# Redesigning a minibinder against a Dps protein

The target is the DNA starvation/stationary phase protection protein from a Pseudobdellovibrionaceae bacterium.

Target sequence: MQTQISTKEKKMNQKAKSAIKAKTGTTSTERLQHFLADSFVLYMKTYAVHWNYQGPKFFAVHKLTEEQYTEMAKAIDELAERIRAKRDEAPFSLAKMLQTADLDELNHDGGRSDRSVRNLADSHQALSMEATKAIEELDDEDPYTVDMLTARVGAHDKAAWMLRSLLA

Starting binder sequence: SSDALEEVEKAFTKAAEAMDKRYDEIFKAFDSNKDTTPEEAAKKFKELEEEWDAFVEFFERMYERVEEEEEEERQ

Predicted starting complex, target first:
Amino acid sequence: MQTQISTKEKKMNQKAKSAIKAKTGTTSTERLQHFLADSFVLYMKTYAVHWNYQGPKFFAVHKLTEEQYTEMAKAIDELAERIRAKRDEAPFSLAKMLQTADLDELNHDGGRSDRSVRNLADSHQALSMEATKAIEELDDEDPYTVDMLTARVGAHDKAAWMLRSLLA
Amino acid sequence: SSDALEEVEKAFTKAAEAMDKRYDEIFKAFDSNKDTTPEEAAKKFKELEEEWDAFVEFFERMYERVEEEEEEERQ
């Protein structure tokens, strides 16, 4: 009797939390805000490498990072517009986005060397893993956001592969 | 398989290295050669950028095709 009631109460509490979460859509918005903040950090780091790189693969790095920050600018806008479509405020403060982001800024050579190119590759992999985790957490709640994040997984995996290929 | 992706990676790396060598050669020829005009150097740089764009598209398609084949094999 006591154990059966406790199990039923736990099952009901889990269902209630899922229903509230689905009703508000706040989980997808929270994931989008976090992912957008990390994307801005990576976007800035990509520019830093583009501006400052002085390694032996200058042409390839310069062209590749240009293509990547250009692609990310479009993706960032799409993510922000999805946040607005879900009736939340798009970010307006770099300081607040940096506080939200888990991705670190460049801090050693400011984009001048292959260490920073590797940092970009690792950062793309981190965003791919973040997007994959967000997809899994959203389940069937928001298929449009899942589709957007799925596209981001592919884009970041390809970007990481290309950056690492330059370092091989 | 991961071997196929590694082969695509090696080919991309070699192509990128070759393009960097050509970039350096164009730059050195312009910097040290009085007969190379700014217009001639700019044309060669533009041609190299167009080749880069074509190579990137080609290798992105190869990367995507290998990943699709590996997913099909896992299913």

Every structure and binding effect described here was computed, not measured, and would need experiments to confirm it.

## 1. V8A

The swap V8A, in the binder's first helix, came out level with the starting design in the prediction, so V8 stayed. Valine 8 rested against the target's W161, and the smaller alanine still reached that ring. Nearby, the binder's F12 lost its own contact with W161. Alanine offers less nonpolar surface than valine, but any cost of that was too small to show in the predicted ranking.

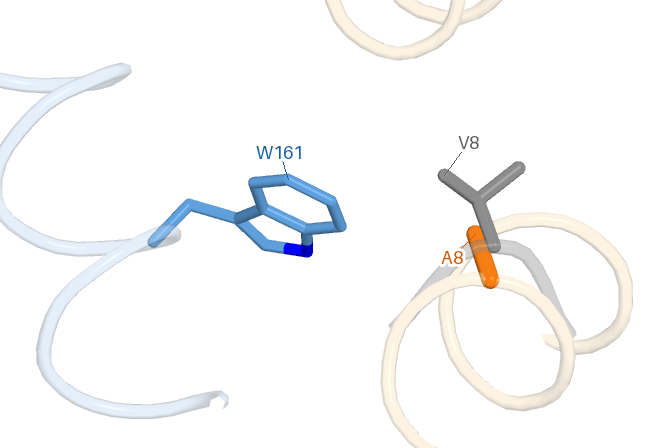
Close-up of V8A, with the old side chain in gray, the new one in orange and the target's W161 in blue. The close-ups each come from a single predicted structure, whose polar contacts are dashed; only those that persist from model to model count as bonds in the text.

## 2. W52F

The design carrying W52F, in the binder's second helix, was less likely to bind than the starting design, by the model, and W52 was kept. This tryptophan lay against the target's F59, A60, K63 and L64 and hydrogen-bonded to E67. The model gave no reliable placement for the phenylalanine, so its new contacts cannot be read. One likely factor is that phenylalanine is aromatic but has no polar group with which to replace the hydrogen bond to E67.

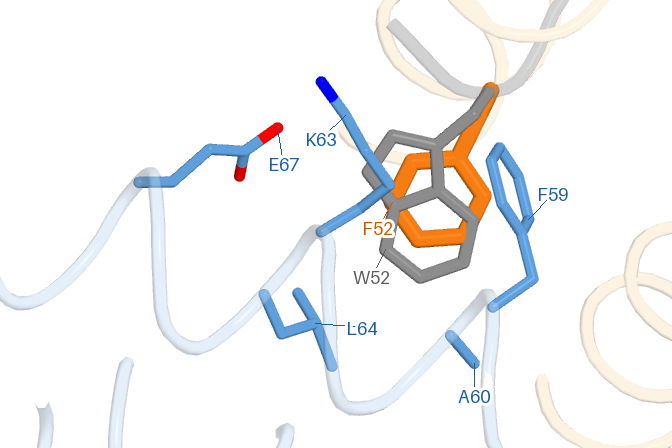
Close-up of W52F with the target's F59, A60, K63, L64 and E67.

## 3. V56I

Swapping V56 for isoleucine, also in the second helix, was predicted to stabilize the complex. V56I became part of the current lead. The valine had touched the target's M162; the isoleucine kept that contact and also came up against E67. Isoleucine is slightly larger and just as nonpolar, so the gain probably came from fuller contact with the methionine.

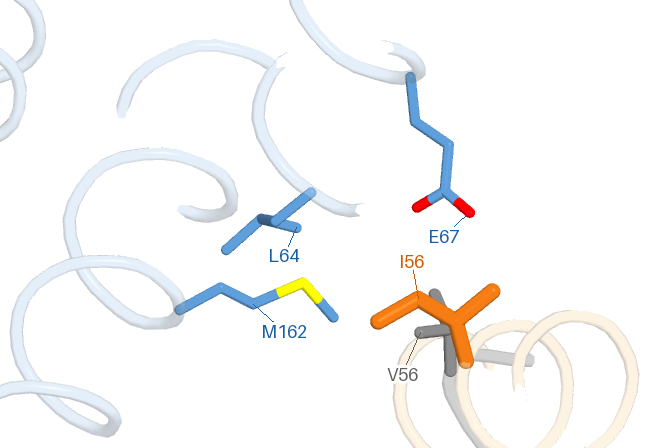
Close-up of V56I with the target's L64, E67 and M162.

## 4. D20W

With D20W, in the first helix, the design fell far behind the current lead in the prediction, and D20 was retained. The aspartate sat beside the target's K57 and F59, and its side chain hydrogen-bonded to the backbone of F58, F59 and A60. The tryptophan could not be placed with confidence, so its contacts are unknown. A plausible reason for the large predicted loss is that a bulky, mostly nonpolar ring system is a poor substitute for a small, polar side chain that was meeting exposed backbone.

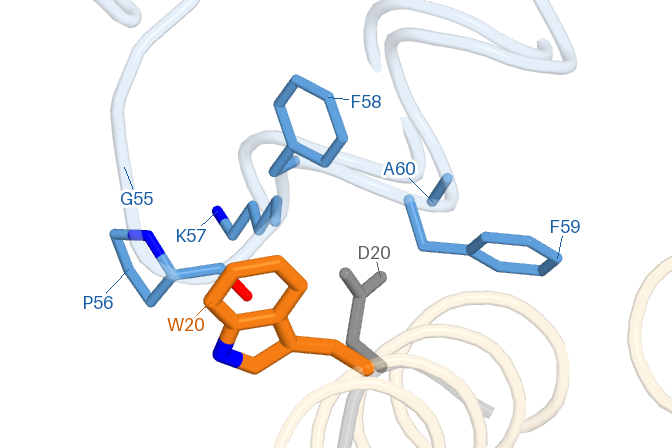
Close-up of D20W with the target's G55, P56, K57, F58, F59 and A60.

## 5. E9G

The swap E9G, in the first helix, came out ahead of the current lead in the prediction and was carried forward alongside V56I. Glutamate 9 had lain against the target's W161. Glycine, with no side chain beyond a hydrogen, made only marginal contact with W161 and S165. The contacts alone do not explain a gain, since contact was lost. Perhaps a charged group was poorly suited to lying against the largely nonpolar tryptophan. Glycine also tends to loosen helices, a general risk that this result does not remove.

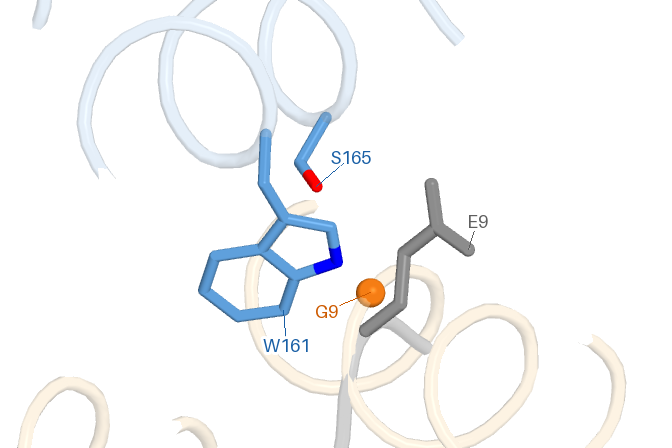
Close-up of E9G with the target's W161 and S165.

## 6. G9T

Replacing the new glycine with threonine, G9T, left the predicted binding about where it was, and the current lead kept G9. Threonine made more of the position on paper: it hydrogen-bonded to the target's W161 and touched S165, where glycine had barely met either. Those added contacts brought no predicted advantage. Both residues are uncharged, which fits the idea that removing the glutamate's charge mattered more than what replaced it, though the run does not prove it.

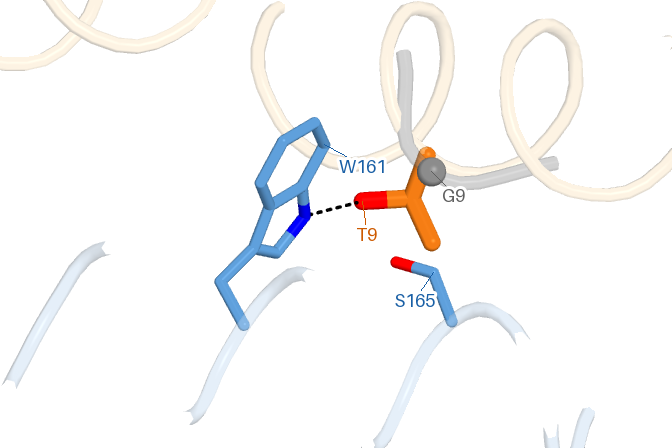
Close-up of G9T with the target's W161 and S165.

## 7. F12M

The swap F12M, in the first helix, was predicted to bind about as well as the current lead, which therefore kept its phenylalanine. F12 lay against the target's M162, S165 and L166. Methionine held on to M162 and S165, gave up L166 and picked up W161, while the binder's W52 gained a contact with E67. Both side chains are large and nonpolar, which probably explains why one could stand in for the other.

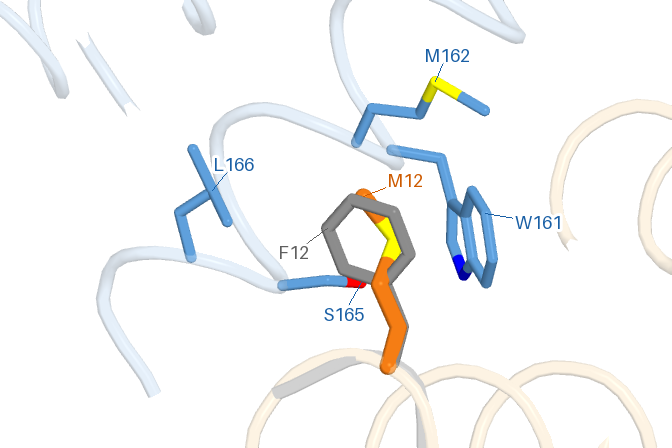
Close-up of F12M with the target's W161, M162, S165 and L166.

## 8. M19Y

The M19Y design was less likely to bind than the current lead, by the model, so M19 remained. In the first helix, this methionine rested on the target's F59, and tyrosine did too. The changes appeared elsewhere: the binder's W52 lost its contact with L64, and the binder's E60 came near the target's E67, placing two negative charges close together. Tyrosine is bulkier and more rigid than methionine, so it may have fitted less easily among its neighbors.

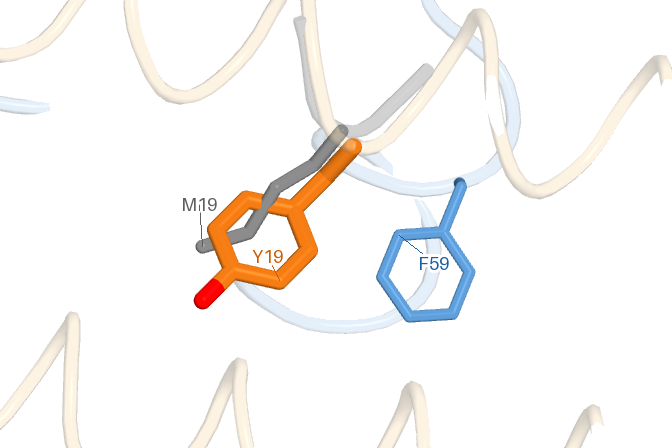
Close-up of M19Y with the target's F59.

## 9. L48V

Shortening L48 to valine, in the second helix, was predicted to destabilize the complex, and the current lead held on to the leucine. Both side chains touched the target's F59, so the list of contacts does not separate them. Valine is smaller, however, and probably covered less of that aromatic ring.

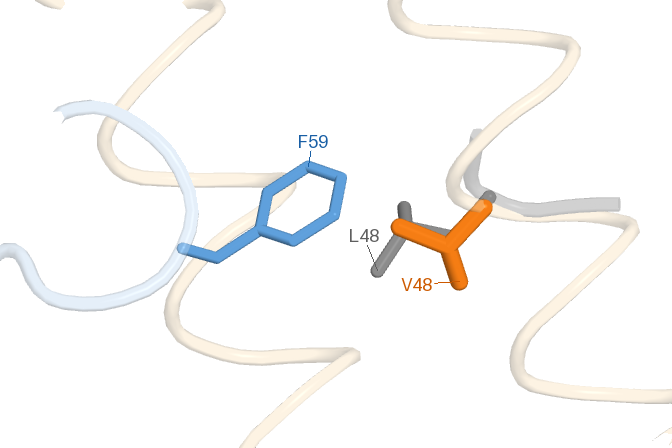
Close-up of L48V with the target's F59.

## 10. D20W

D20W was tried again, now on a lead carrying V56I and E9G, and the design again fell far behind in the prediction. D20 stayed. This time the tryptophan was placed clearly, against the target's P56, K57 and A60. It had contact, but the aspartate's hydrogen bonds to the backbone of F58, F59 and A60 were all gone. Losing those polar interactions is the likeliest reason, since the added nonpolar contact did not make up for them.

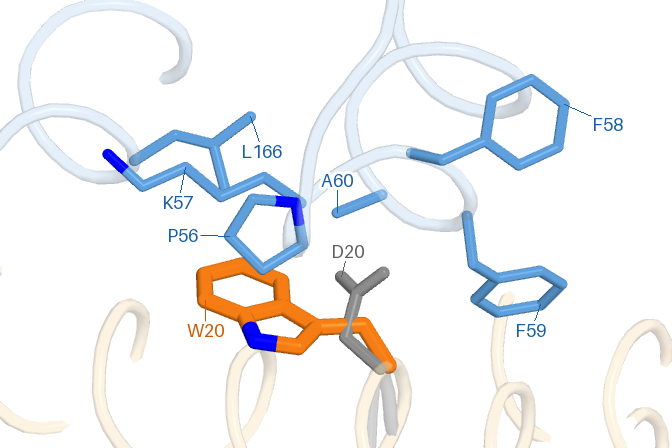
Close-up of D20W with the target's P56, K57, F58, F59, A60 and L166.

## 11. Y63H

The swap Y63H, in the second helix, came out behind the current lead in the prediction, and Y63 was kept. Tyrosine lay against the target's K158 and W161, and histidine touched the same pair. With the partners unchanged, the difference may lie in the side chain itself: histidine's ring is smaller and more polar, so it offers W161 less nonpolar surface.

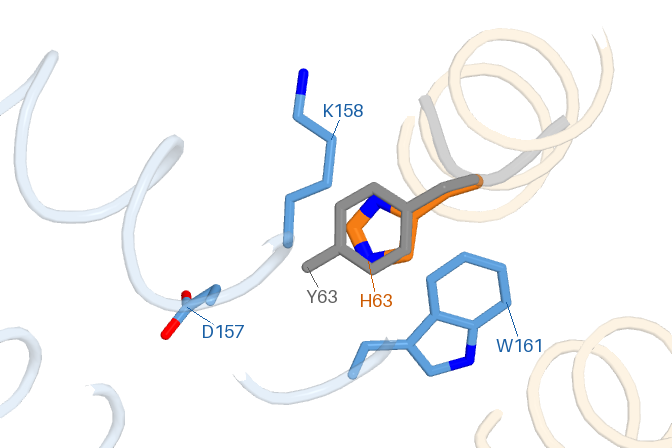
Close-up of Y63H with the target's D157, K158 and W161.

## 12. I56W

Going larger still at position 56, with I56W, made the design less likely to bind than the current lead, by the model. I56 was retained. Tryptophan kept the isoleucine's contacts with the target's E67 and M162 and added L64, but the binder's E60 lost its contact with M162. More contact at this one position did not translate into better predicted binding, perhaps because so large a side chain crowded its surroundings.

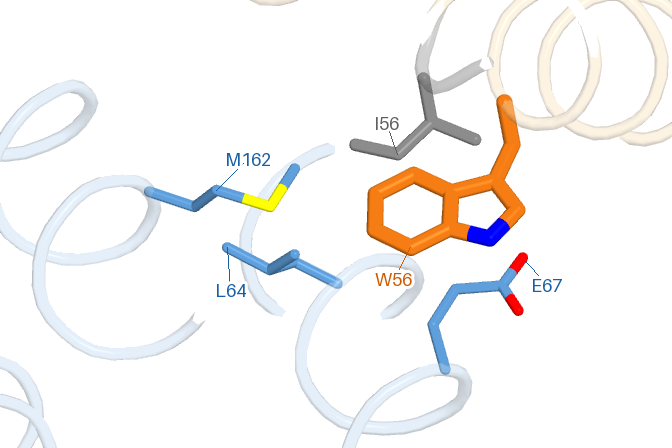
Close-up of I56W with the target's L64, E67 and M162.

## 13. W52F

W52F returned on the newer lead and was once more predicted to weaken binding, so W52 stayed. Here the phenylalanine had a clear placement, touching the target's F59, A60 and K63 but no longer reaching L64 or hydrogen-bonding to E67. There was some compensation: the binder's E17 met K57, and its D53 formed a salt bridge with K63. The binder's E60 also drew near E67, like charge to like. The smaller, wholly nonpolar ring probably gave up more than these new contacts returned.

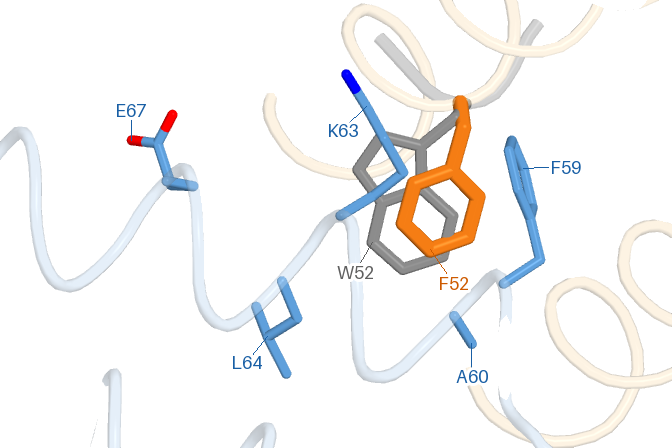
Close-up of W52F with the target's F59, A60, K63, L64 and E67.

## 14. D20N

Exchanging D20 for asparagine moved the design ahead of the current lead in the prediction. D20N joined V56I and E9G in the lead. Asparagine's side chain kept the hydrogen bonds to the backbone of the target's F59 and A60, though not the one to F58, and it lay against P56 and K57. It is nearly the same size as aspartate and still polar, which probably let it keep much of the original role. Why it should do better is not clear from the contacts, particularly as it gave up a negative charge beside a lysine.

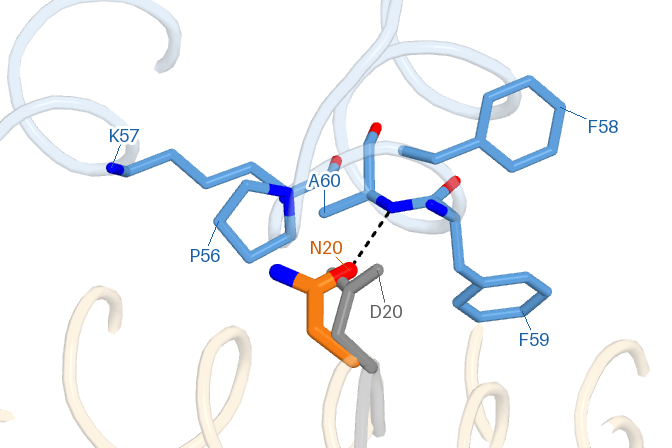
Close-up of D20N with the target's P56, K57, F58, F59 and A60.

## 15. W52F

On the lead with N20, W52F put the design far behind in the prediction, and W52 was kept. Phenylalanine again touched the target's F59, A60 and K63 while losing L64 and the hydrogen bond to E67. The binder's D53 paired with K63 and its I56 reached L64, but F12 lost W161 and N20 lost P56. As before, the missing size and polar group of tryptophan offer the simplest explanation.

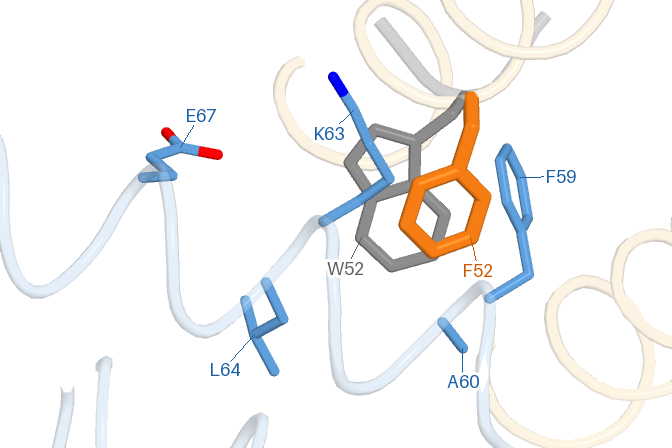
Close-up of W52F with the target's F59, A60, K63, L64 and E67.

## The final design

The overall best design carries V56I + E9G + D20N and is predicted to bind far better than the starting design. Each swap came out ahead when it was added, though each was tested only on the lead of its moment.

Final binder sequence: SSDALEEVGKAFTKAAEAMNKRYDEIFKAFDSNKDTTPEEAAKKFKELEEEWDAFIEFFERMYERVEEEEEEERQ

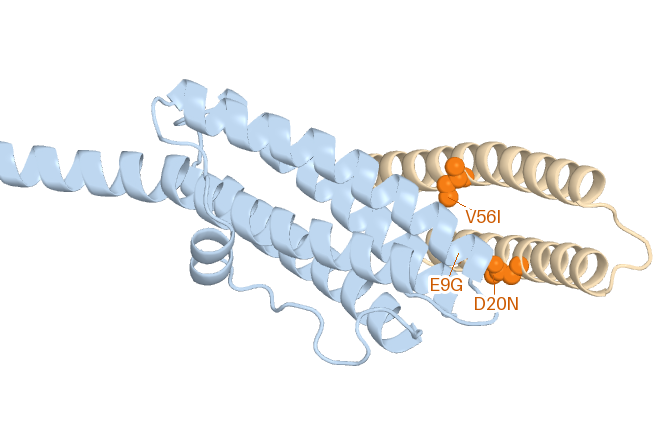
The whole final complex, with the target in pale blue, the binder in pale orange and the side chains that differ from the start shown as orange spheres.

## What this target wants from a binder

The predictions favor a binder that covers the target's aromatic and nonpolar surface while meeting its polar groups at a few fixed points. Position 52 is the clearest case: tryptophan spans F59, A60, K63 and L64 and hydrogen-bonds to E67, and phenylalanine fell behind each time it was tried.

Position 20, facing the loop at P56 and K57 and the start of the next helix, calls for a small polar side chain that can hydrogen-bond to the target's backbone. Asparagine was favored over aspartate, and tryptophan is best avoided.

Against F59, methionine at 19 and leucine at 48 were preferred to tyrosine and valine. Position 56, beside M162, suits a mid-sized nonpolar side chain: isoleucine was predicted to do better than either valine or tryptophan. Tyrosine at 63 was favored over histidine next to K158 and W161.

Other positions are more forgiving. Alanine matched valine at 8, and methionine matched phenylalanine at 12. At 9, glycine improved on glutamate and threonine equaled glycine, which hints that a negative charge is unwelcome beside W161.

The binder's E60 and E64 form salt bridges with K158, and T13 hydrogen-bonds to the backbone of S165. These look worth keeping, but no swap tested them. Nor did any swap test D53, whose negative charge sits near that of E67.